Student: The target is the DNA mismatch repair protein MutS from Eubacteriales, possibly just one domain: MLQNPRKTTVEINLHGLTTADAKRKLEQFLSRLPASVTEVIVIHGYHGGQALGNMVRQRLKHPRIRAKILCLNPGETRLLLSPPARPHSK

The starting antibody Fv, numbered sequentially along each chain, is: VH: QVQLLESGAELARPGASVKLSCKASGYSSTYYEMQWVRQRPGQGLEWIGAIIPLSGSARYSQKFKGKATLTADTSSSTASMQLSSLASEDSAVYYCARLDGTRNYWGQGTSVTVSS VL: DIQMTQSPSSLSASLGGKVTITCKANQDISGYLAWYQHKPGKGPRLLIYYTSNLKSGISSRFSGSGSGRDYSFSISNLEPEDAATYYCLQLSSPTSTFGGGTKLEIK

A model of the two together, with the target as the first chain:
Amino acid sequence: MLQNPRKTTVEINLHGLTTADAKRKLEQFLSRLPASVTEVIVIHGYHGGQALGNMVRQRLKHPRIRAKILCLNPGETRLLLSPPARPHSK
Amino acid sequence: QVQLLESGAELARPGASVKLSCKASGYSSTYYEMQWVRQRPGQGLEWIGAIIPLSGSARYSQKFKGKATLTADTSSSTASMQLSSLASEDSAVYYCARLDGTRNYWGQGTSVTVSS
Amino acid sequence: DIQMTQSPSSLSASLGGKVTITCKANQDISGYLAWYQHKPGKGPRLLIYYTSNLKSGISSRFSGSGSGRDYSFSISNLEPEDAATYYCLQLSSPTSTFGGGTKLEIK
């Protein structure tokens, strides 16, 4: 079972990854998410530098991403998701 | 220039509800959380909750679950907070704020007075 | 919700002196803590973010430190305009929490 079917918000933690590994992991994660997920909380940290946060906010592109929301917590970014691009999705 | 303009003072009876509004200008409010904070007379600041206007997704401190309901209307750039079942301890100044990263923008505050 | 205990609740100090204010969380907040200054009739002002980072334009007389659950904020070379109430704000959980505040008077 990949996820609790009632969840619409999920998290992914990128702490400790290189920018390249984090980008790849996040892209793969986004591609596999069920249509019911509408929001991803990306935990990328702040203390060890801003490279991960900058990648997520400024460079990451993916068809599921509707918007990138800056949070009160500077070590997180929220991704709002659009529906998957399939004929039966809304 | 970022501005957060809050609605006018409210006077209400116990048990009633009020709806406070916060109009954002000078930025695209759709993509940034709006925070709500209150300060009771002689007391410190209390964080109430936050809303993402684009999705309507809101988060609340445990104390304010059932008391506060956050909504947003992106077409008018307005966030709102409804306070229900008002009691005397809900008398306070209520602020909206945009607090993200190092950004620090606050509304002027809305006074709510609950009296019999 | 994470609880924040801020100490002291008030203090009085002389011009040119130094004061230190503490905040203690009831669980690890991993440095996600900010310090705000609040004066009557004005909105709160962000001084320090992520434990120790001074916000652009804020005097280096303000400083912050800490880790885990224990955090400190200091003002050196006190000036009259430092009279205010100071708050920590934890940002680690889905909800945030202010400390109880410290009212600073300058004698």

Tutor: All structures and binding outcomes here are computer predictions, not measurements.

Student: Should I prioritize a design with VH Y31D and D100V plus VL L91S and S92G?

Tutor: Yes, predicted binding rises, making this the current lead. VH Tyr31 lay against target Ala67 and Ile69; Asp31 instead forms a backbone hydrogen bond with target Leu70. VH Glu33 now also bonds to the target backbone at Leu70 and Leu72, and touches Cys71. VH Val100 adds target Cys71 to its Leu70 contact, plausibly suiting that nonpolar patch better than aspartate. VL Ser91 and Gly92 keep their predecessors' contacts. No substitution can take individual credit.

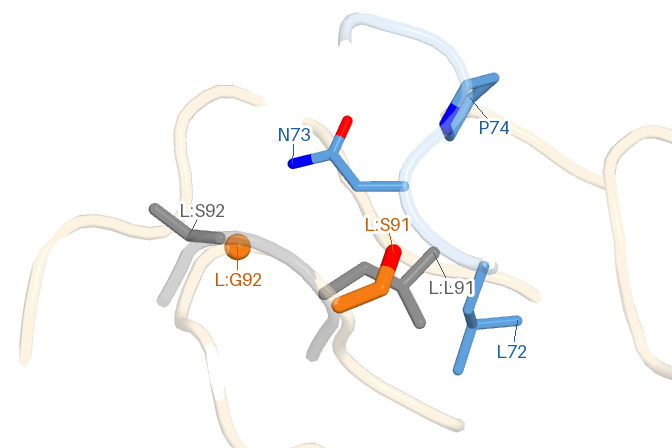
VL L91S and S92G beside target Leu72, Asn73 and Pro74, with old side chains gray, new ones orange and target residues blue. Dashes in these pictures mark polar contacts in a single prediction; the description keeps to bonds found in a majority of the models.

Student: Do VH E33G and S57T with VL G92T weaken or strengthen binding?

Tutor: They weaken predicted binding sharply, leaving no reliable pose. VH Ser57 and VL Gly92 only grazed the target, whereas VH Glu33 engaged target Leu70 through Leu72. Losing its side chain is a plausible cause, though not isolated.

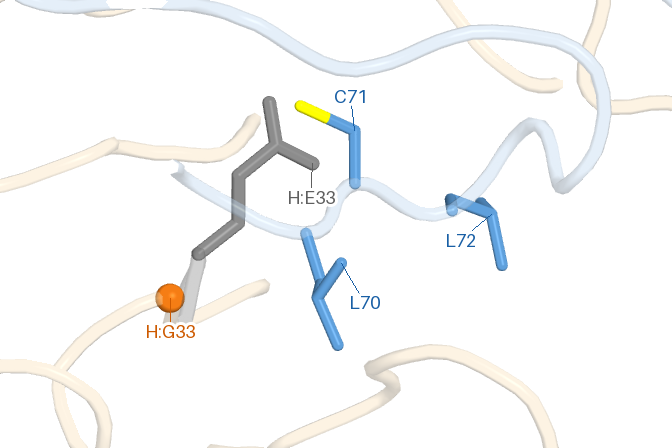
VH E33G, overlaid on the earlier design's pose, near target Leu70, Cys71 and Leu72.

Student: Is VL Y32V a good or bad idea?

Tutor: A bad idea; predicted binding drops. In CDR-L1, Tyr32 covered target Asn73, Pro74 and Gly75, while valine reaches only Asn73. VL Tyr50 picks up Pro74, but this loop apparently favors the broad ring at position 32.

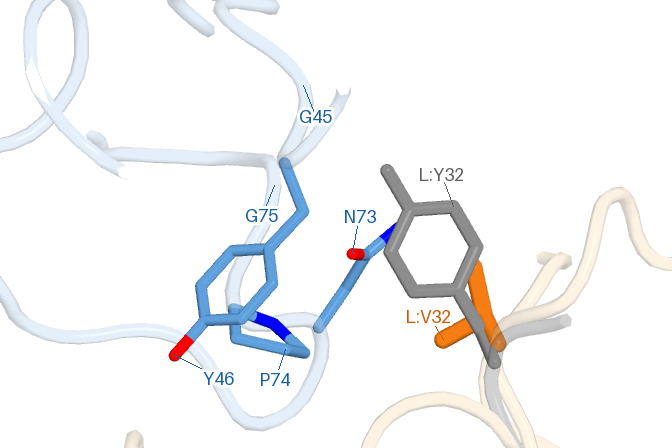
VL Y32V with target Tyr46, Asn73, Pro74 and Gly75.

Student: Is the effect of VL S91Y positive, negative or null?

Tutor: Strongly negative, in the prediction. This CDR-L3 residue keeps its contacts with target Leu72 and Asn73 and adds Pro74. However, VL Leu89 loses target Leu72, and VH Leu54 loses its backbone hydrogen bond to target Arg66. The bulky ring may shift how the antibody sits.

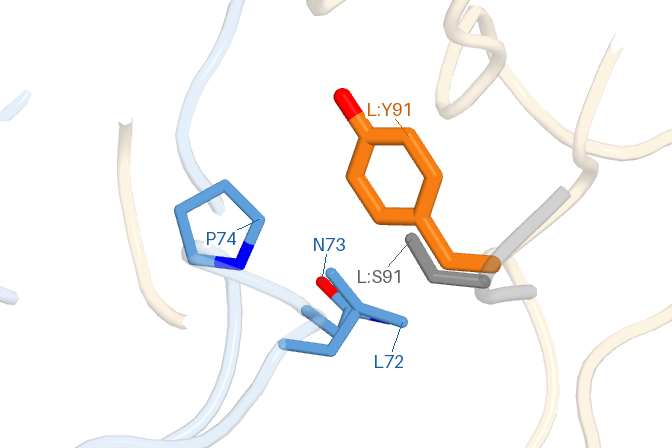
VL S91Y beside target Leu72, Asn73 and Pro74.

Student: Is binding preserved with VH E33K plus VL Y49F and S96N?

Tutor: No, predicted binding is greatly reduced, and the pose becomes uncertain. VL Tyr49 rested against target Tyr46, and VL Ser96 brushed target Leu72. Lysine reverses the charge of VH Glu33 and cannot accept hydrogen bonds through its side chain, making it a suspect, although the others may contribute.

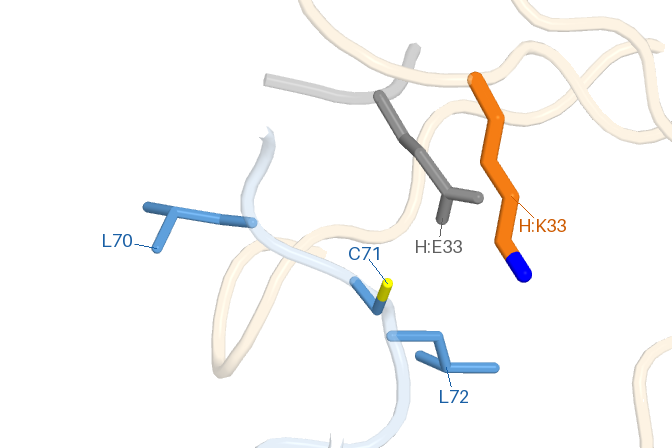
VH E33K near target Leu70, Cys71 and Leu72.

Student: Does VH R59Y leave binding unchanged?

Tutor: No, predicted binding falls steeply, with no dependable pose. Arg59, in CDR-H2, sits near target Arg78, so removing a like charge might have seemed helpful. The contacts don't explain the loss.

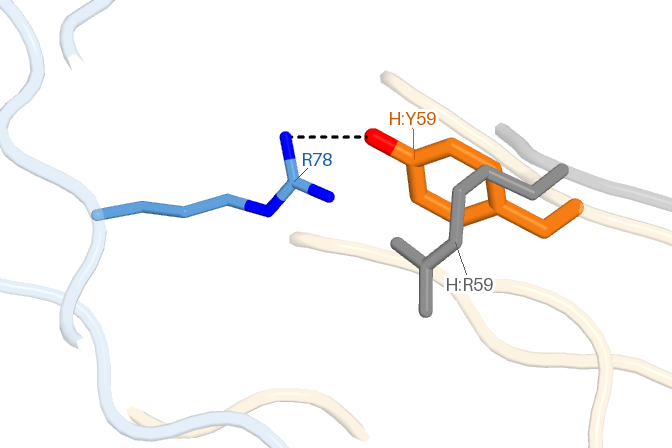
VH R59Y near target Arg78.

Student: Should I prioritize VH D31P with VL Y50R, N53D and L89F?

Tutor: No, predicted binding falls a long way. VH Pro31 touches target Ile69, but the backbone bonds from VH positions 31 and 33 to target Leu70 disappear, perhaps because proline constrains the loop. VL Arg50 hydrogen-bonds to target Tyr46 but gives up Tyr50's hold on His47. VL Asp53 loses a faint Tyr46 contact, while VL Phe89 still meets target Leu72. The blame cannot be divided.

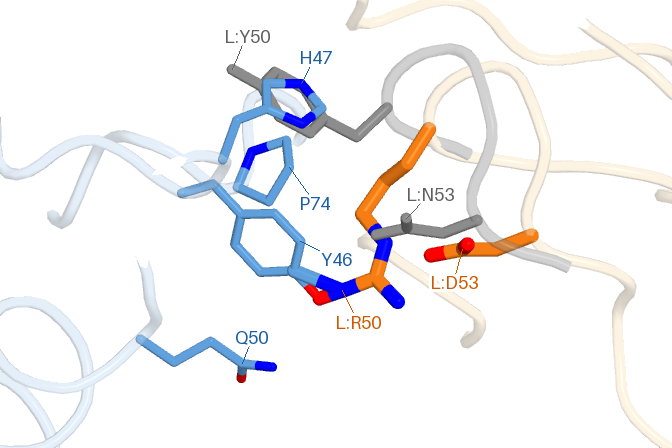
VL Y50R and N53D with target Tyr46, His47, Gln50 and Pro74.

Student: Does VH S29F weaken or strengthen binding?

Tutor: It strengthens predicted binding, and this becomes the current lead. Neither residue makes steady contact with the target. Phenylalanine here commonly anchors CDR-H1 in antibodies, so it may support the loop carrying VH Asp31 and Glu33, but that is inference.

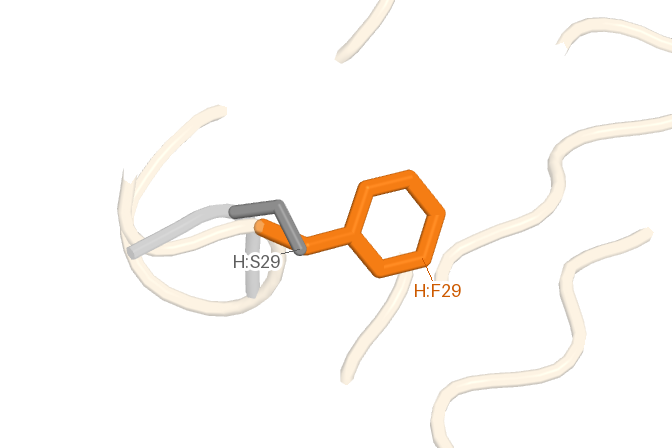
VH S29F, with no target residue close enough to draw.

Student: What about VH R59E: good idea or bad?

Tutor: Bad; predicted affinity drops. Glutamate could in principle pair with target Arg78, but it finds no steady partner, and VH Ile52 contacts Arg78 instead. Both replacements for VH Arg59 lose ground, so charge repulsion alone is a poor guide here.

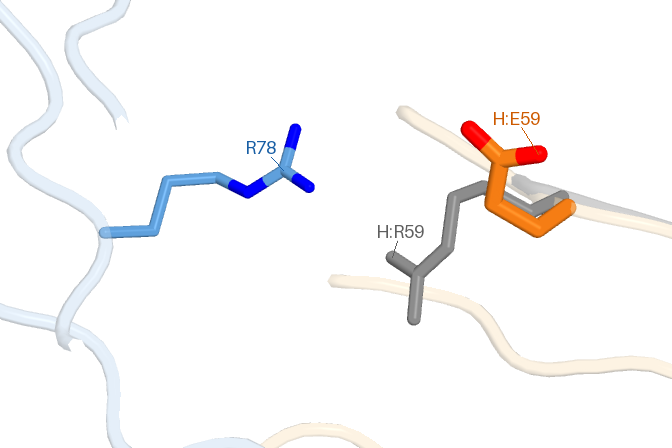
VH R59E near target Arg78.

Student: Are VH L54F and V100L with VL S91L and G92L positive, negative or null?

Tutor: Heavily negative for predicted binding, and no trustworthy pose emerges. VH Leu54 met target Arg66 and Leu80, VH Val100 met Leu70 and Cys71, and the VL pair lay by Asn73. Every replacement is larger, so crowding is plausible.

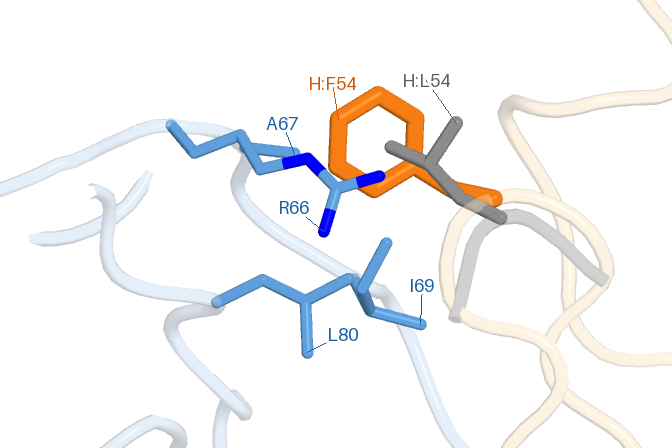
VH L54F, overlaid on the earlier design's pose, near target Arg66, Ala67, Ile69 and Leu80.

Student: Is binding preserved with VH R103S?

Tutor: Yes, predicted binding is essentially preserved. Neither side chain at this CDR-H3 position engages the target consistently. The current lead keeps arginine.

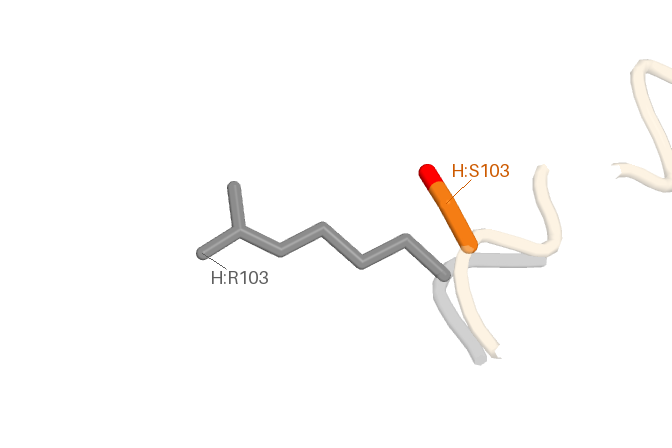
VH R103S, with no target residue within drawing range.

Student: Does VL S91L alone leave binding unchanged?

Tutor: No, predicted binding goes down. Leucine retains target Leu72 and the backbone hydrogen bond to Asn73, but no longer nestles against Asn73. With tyrosine faring worse still, this position seems to prefer a small side chain.

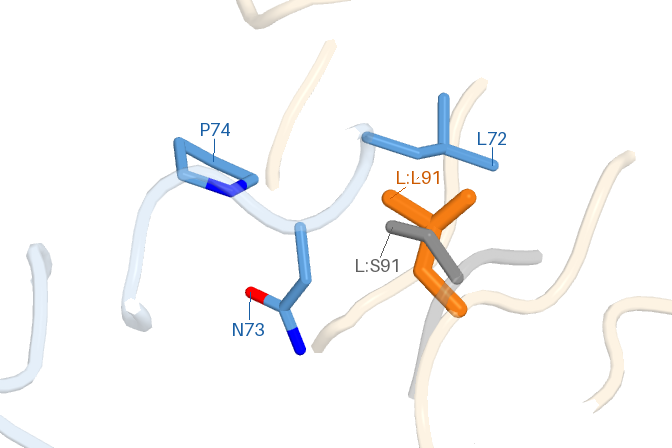
VL S91L beside target Leu72, Asn73 and Pro74.

Student: Should I prioritize VL T51A, P94S and T95S?

Tutor: There's no particular reason to; predicted binding is about the same. These CDR-L2 and CDR-L3 positions lack steady target contacts before and after. The current lead stays.

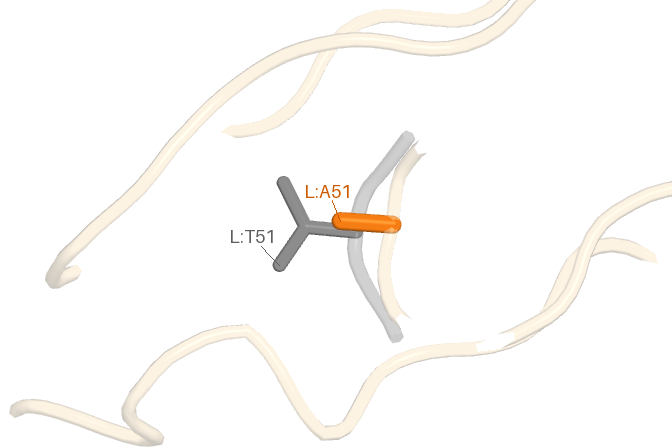
VL T51A, with no target residue near enough to show.

Student: Do VH T102D and VL Y49M and S96A weaken or strengthen binding?

Tutor: They strengthen predicted binding, giving a new current lead. In the framework, flexible VL Met49 keeps tyrosine's contact with target Tyr46 and also reaches Pro74, although VL Tyr50 stops resting against target His47. VL Ala96 skims target Leu72 as serine did, and VH position 102 still has no steady contact. Which substitution helps is unresolved.

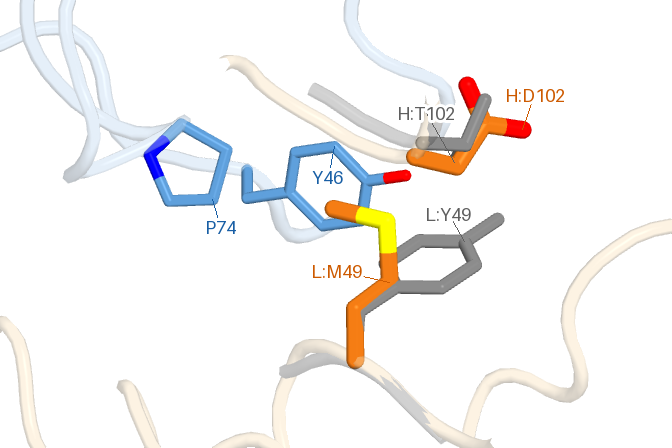
VL Y49M and VH T102D with target Tyr46 and Pro74.

Student: Is VH R103S with VL S30N and M49Y a good or bad idea?

Tutor: Neither, really; predicted binding holds steady, so the current lead stands. VH position 103 and VL position 30 remain unengaged. Restoring VL Tyr49 keeps target Tyr46 but loses Pro74, suggesting that methionine's extra contact is dispensable.

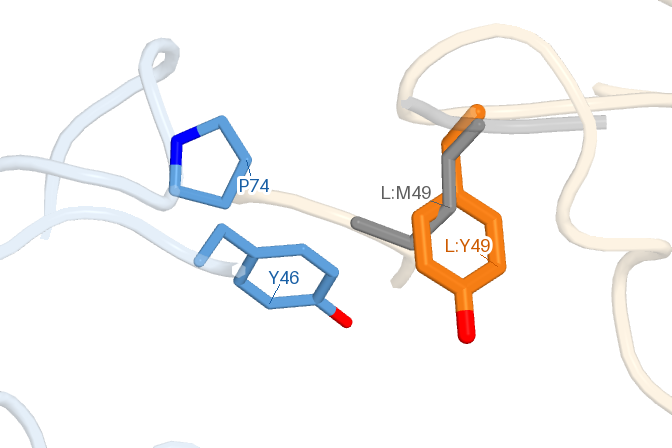
VL M49Y near target Tyr46 and Pro74.

Student: Is the effect of VH L54A with VL M49Q, Y50F and G92L positive, negative or null?

Tutor: Negative, according to the prediction. VH Ala54 makes a backbone hydrogen bond to target Arg66 but loses leucine's packing against Arg66 and Leu80. VL Gln49 only grazes target Tyr46 and Pro74, VL Phe50 adds His47, and VL Leu92 remains marginal. Target Leu72 gains VH Val100 but loses VH Gln35 and VL Leu89, and VL Ser91 loses its bond to target Asn73. These losses together may explain the decline.

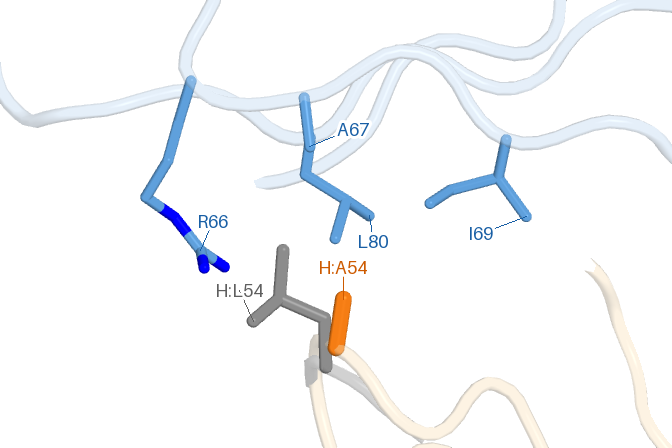
VH L54A near target Arg66, Ala67, Ile69 and Leu80.

Student: Which design is best overall?

Tutor: The current lead, carrying VH S29F, Y31D, D100V and T102D with VL Y49M, L91S, S92G and S96A. Its predicted binding is far better than the starting design's, and its modelled interface is confident.

Its sequence is: VH: QVQLLESGAELARPGASVKLSCKASGYSFTDYEMQWVRQRPGQGLEWIGAIIPLSGSARYSQKFKGKATLTADTSSSTASMQLSSLASEDSAVYYCARLVGDRNYWGQGTSVTVSS VL: DIQMTQSPSSLSASLGGKVTITCKANQDISGYLAWYQHKPGKGPRLLIMYTSNLKSGISSRFSGSGSGRDYSFSISNLEPEDAATYYCLQSGSPTATFGGGTKLEIK

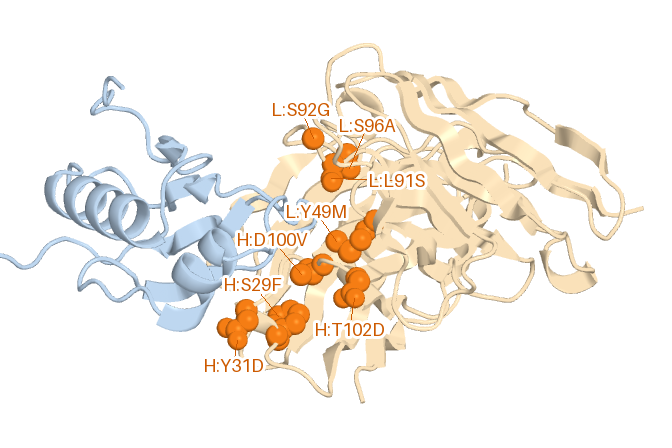
The whole final complex, with the target pale blue, the binder pale orange and side chains that differ from the start as orange spheres.

Student: What does this target want from a binder?

Tutor: The predictions favor a grip on the target's Leu70 to Gly75 loop. VH Asp31 and Glu33 hydrogen-bond to its backbone, while VH Tyr32, Gln35 and Val100 and VL Leu89 surround Leu70, Cys71 and Leu72. The best-isolated preferences are a small serine at VL 91, a broad tyrosine at VL 32, arginine at VH 59 and phenylalanine at VH 29, which probably acts indirectly.

At the edges, the favored design sets nonpolar VH Ile52 and Leu54 against target Ile69 and Leu80, and VL Tyr50 against target Tyr46, with methionine or tyrosine at VL 49.

The predictions argue against bulk at VL 91, valine at VL 32, and tyrosine or glutamate at VH 59. Replacing VH Glu33, putting proline at VH 31 and resizing VH Leu54 also look risky, though those substitutions appear only alongside others.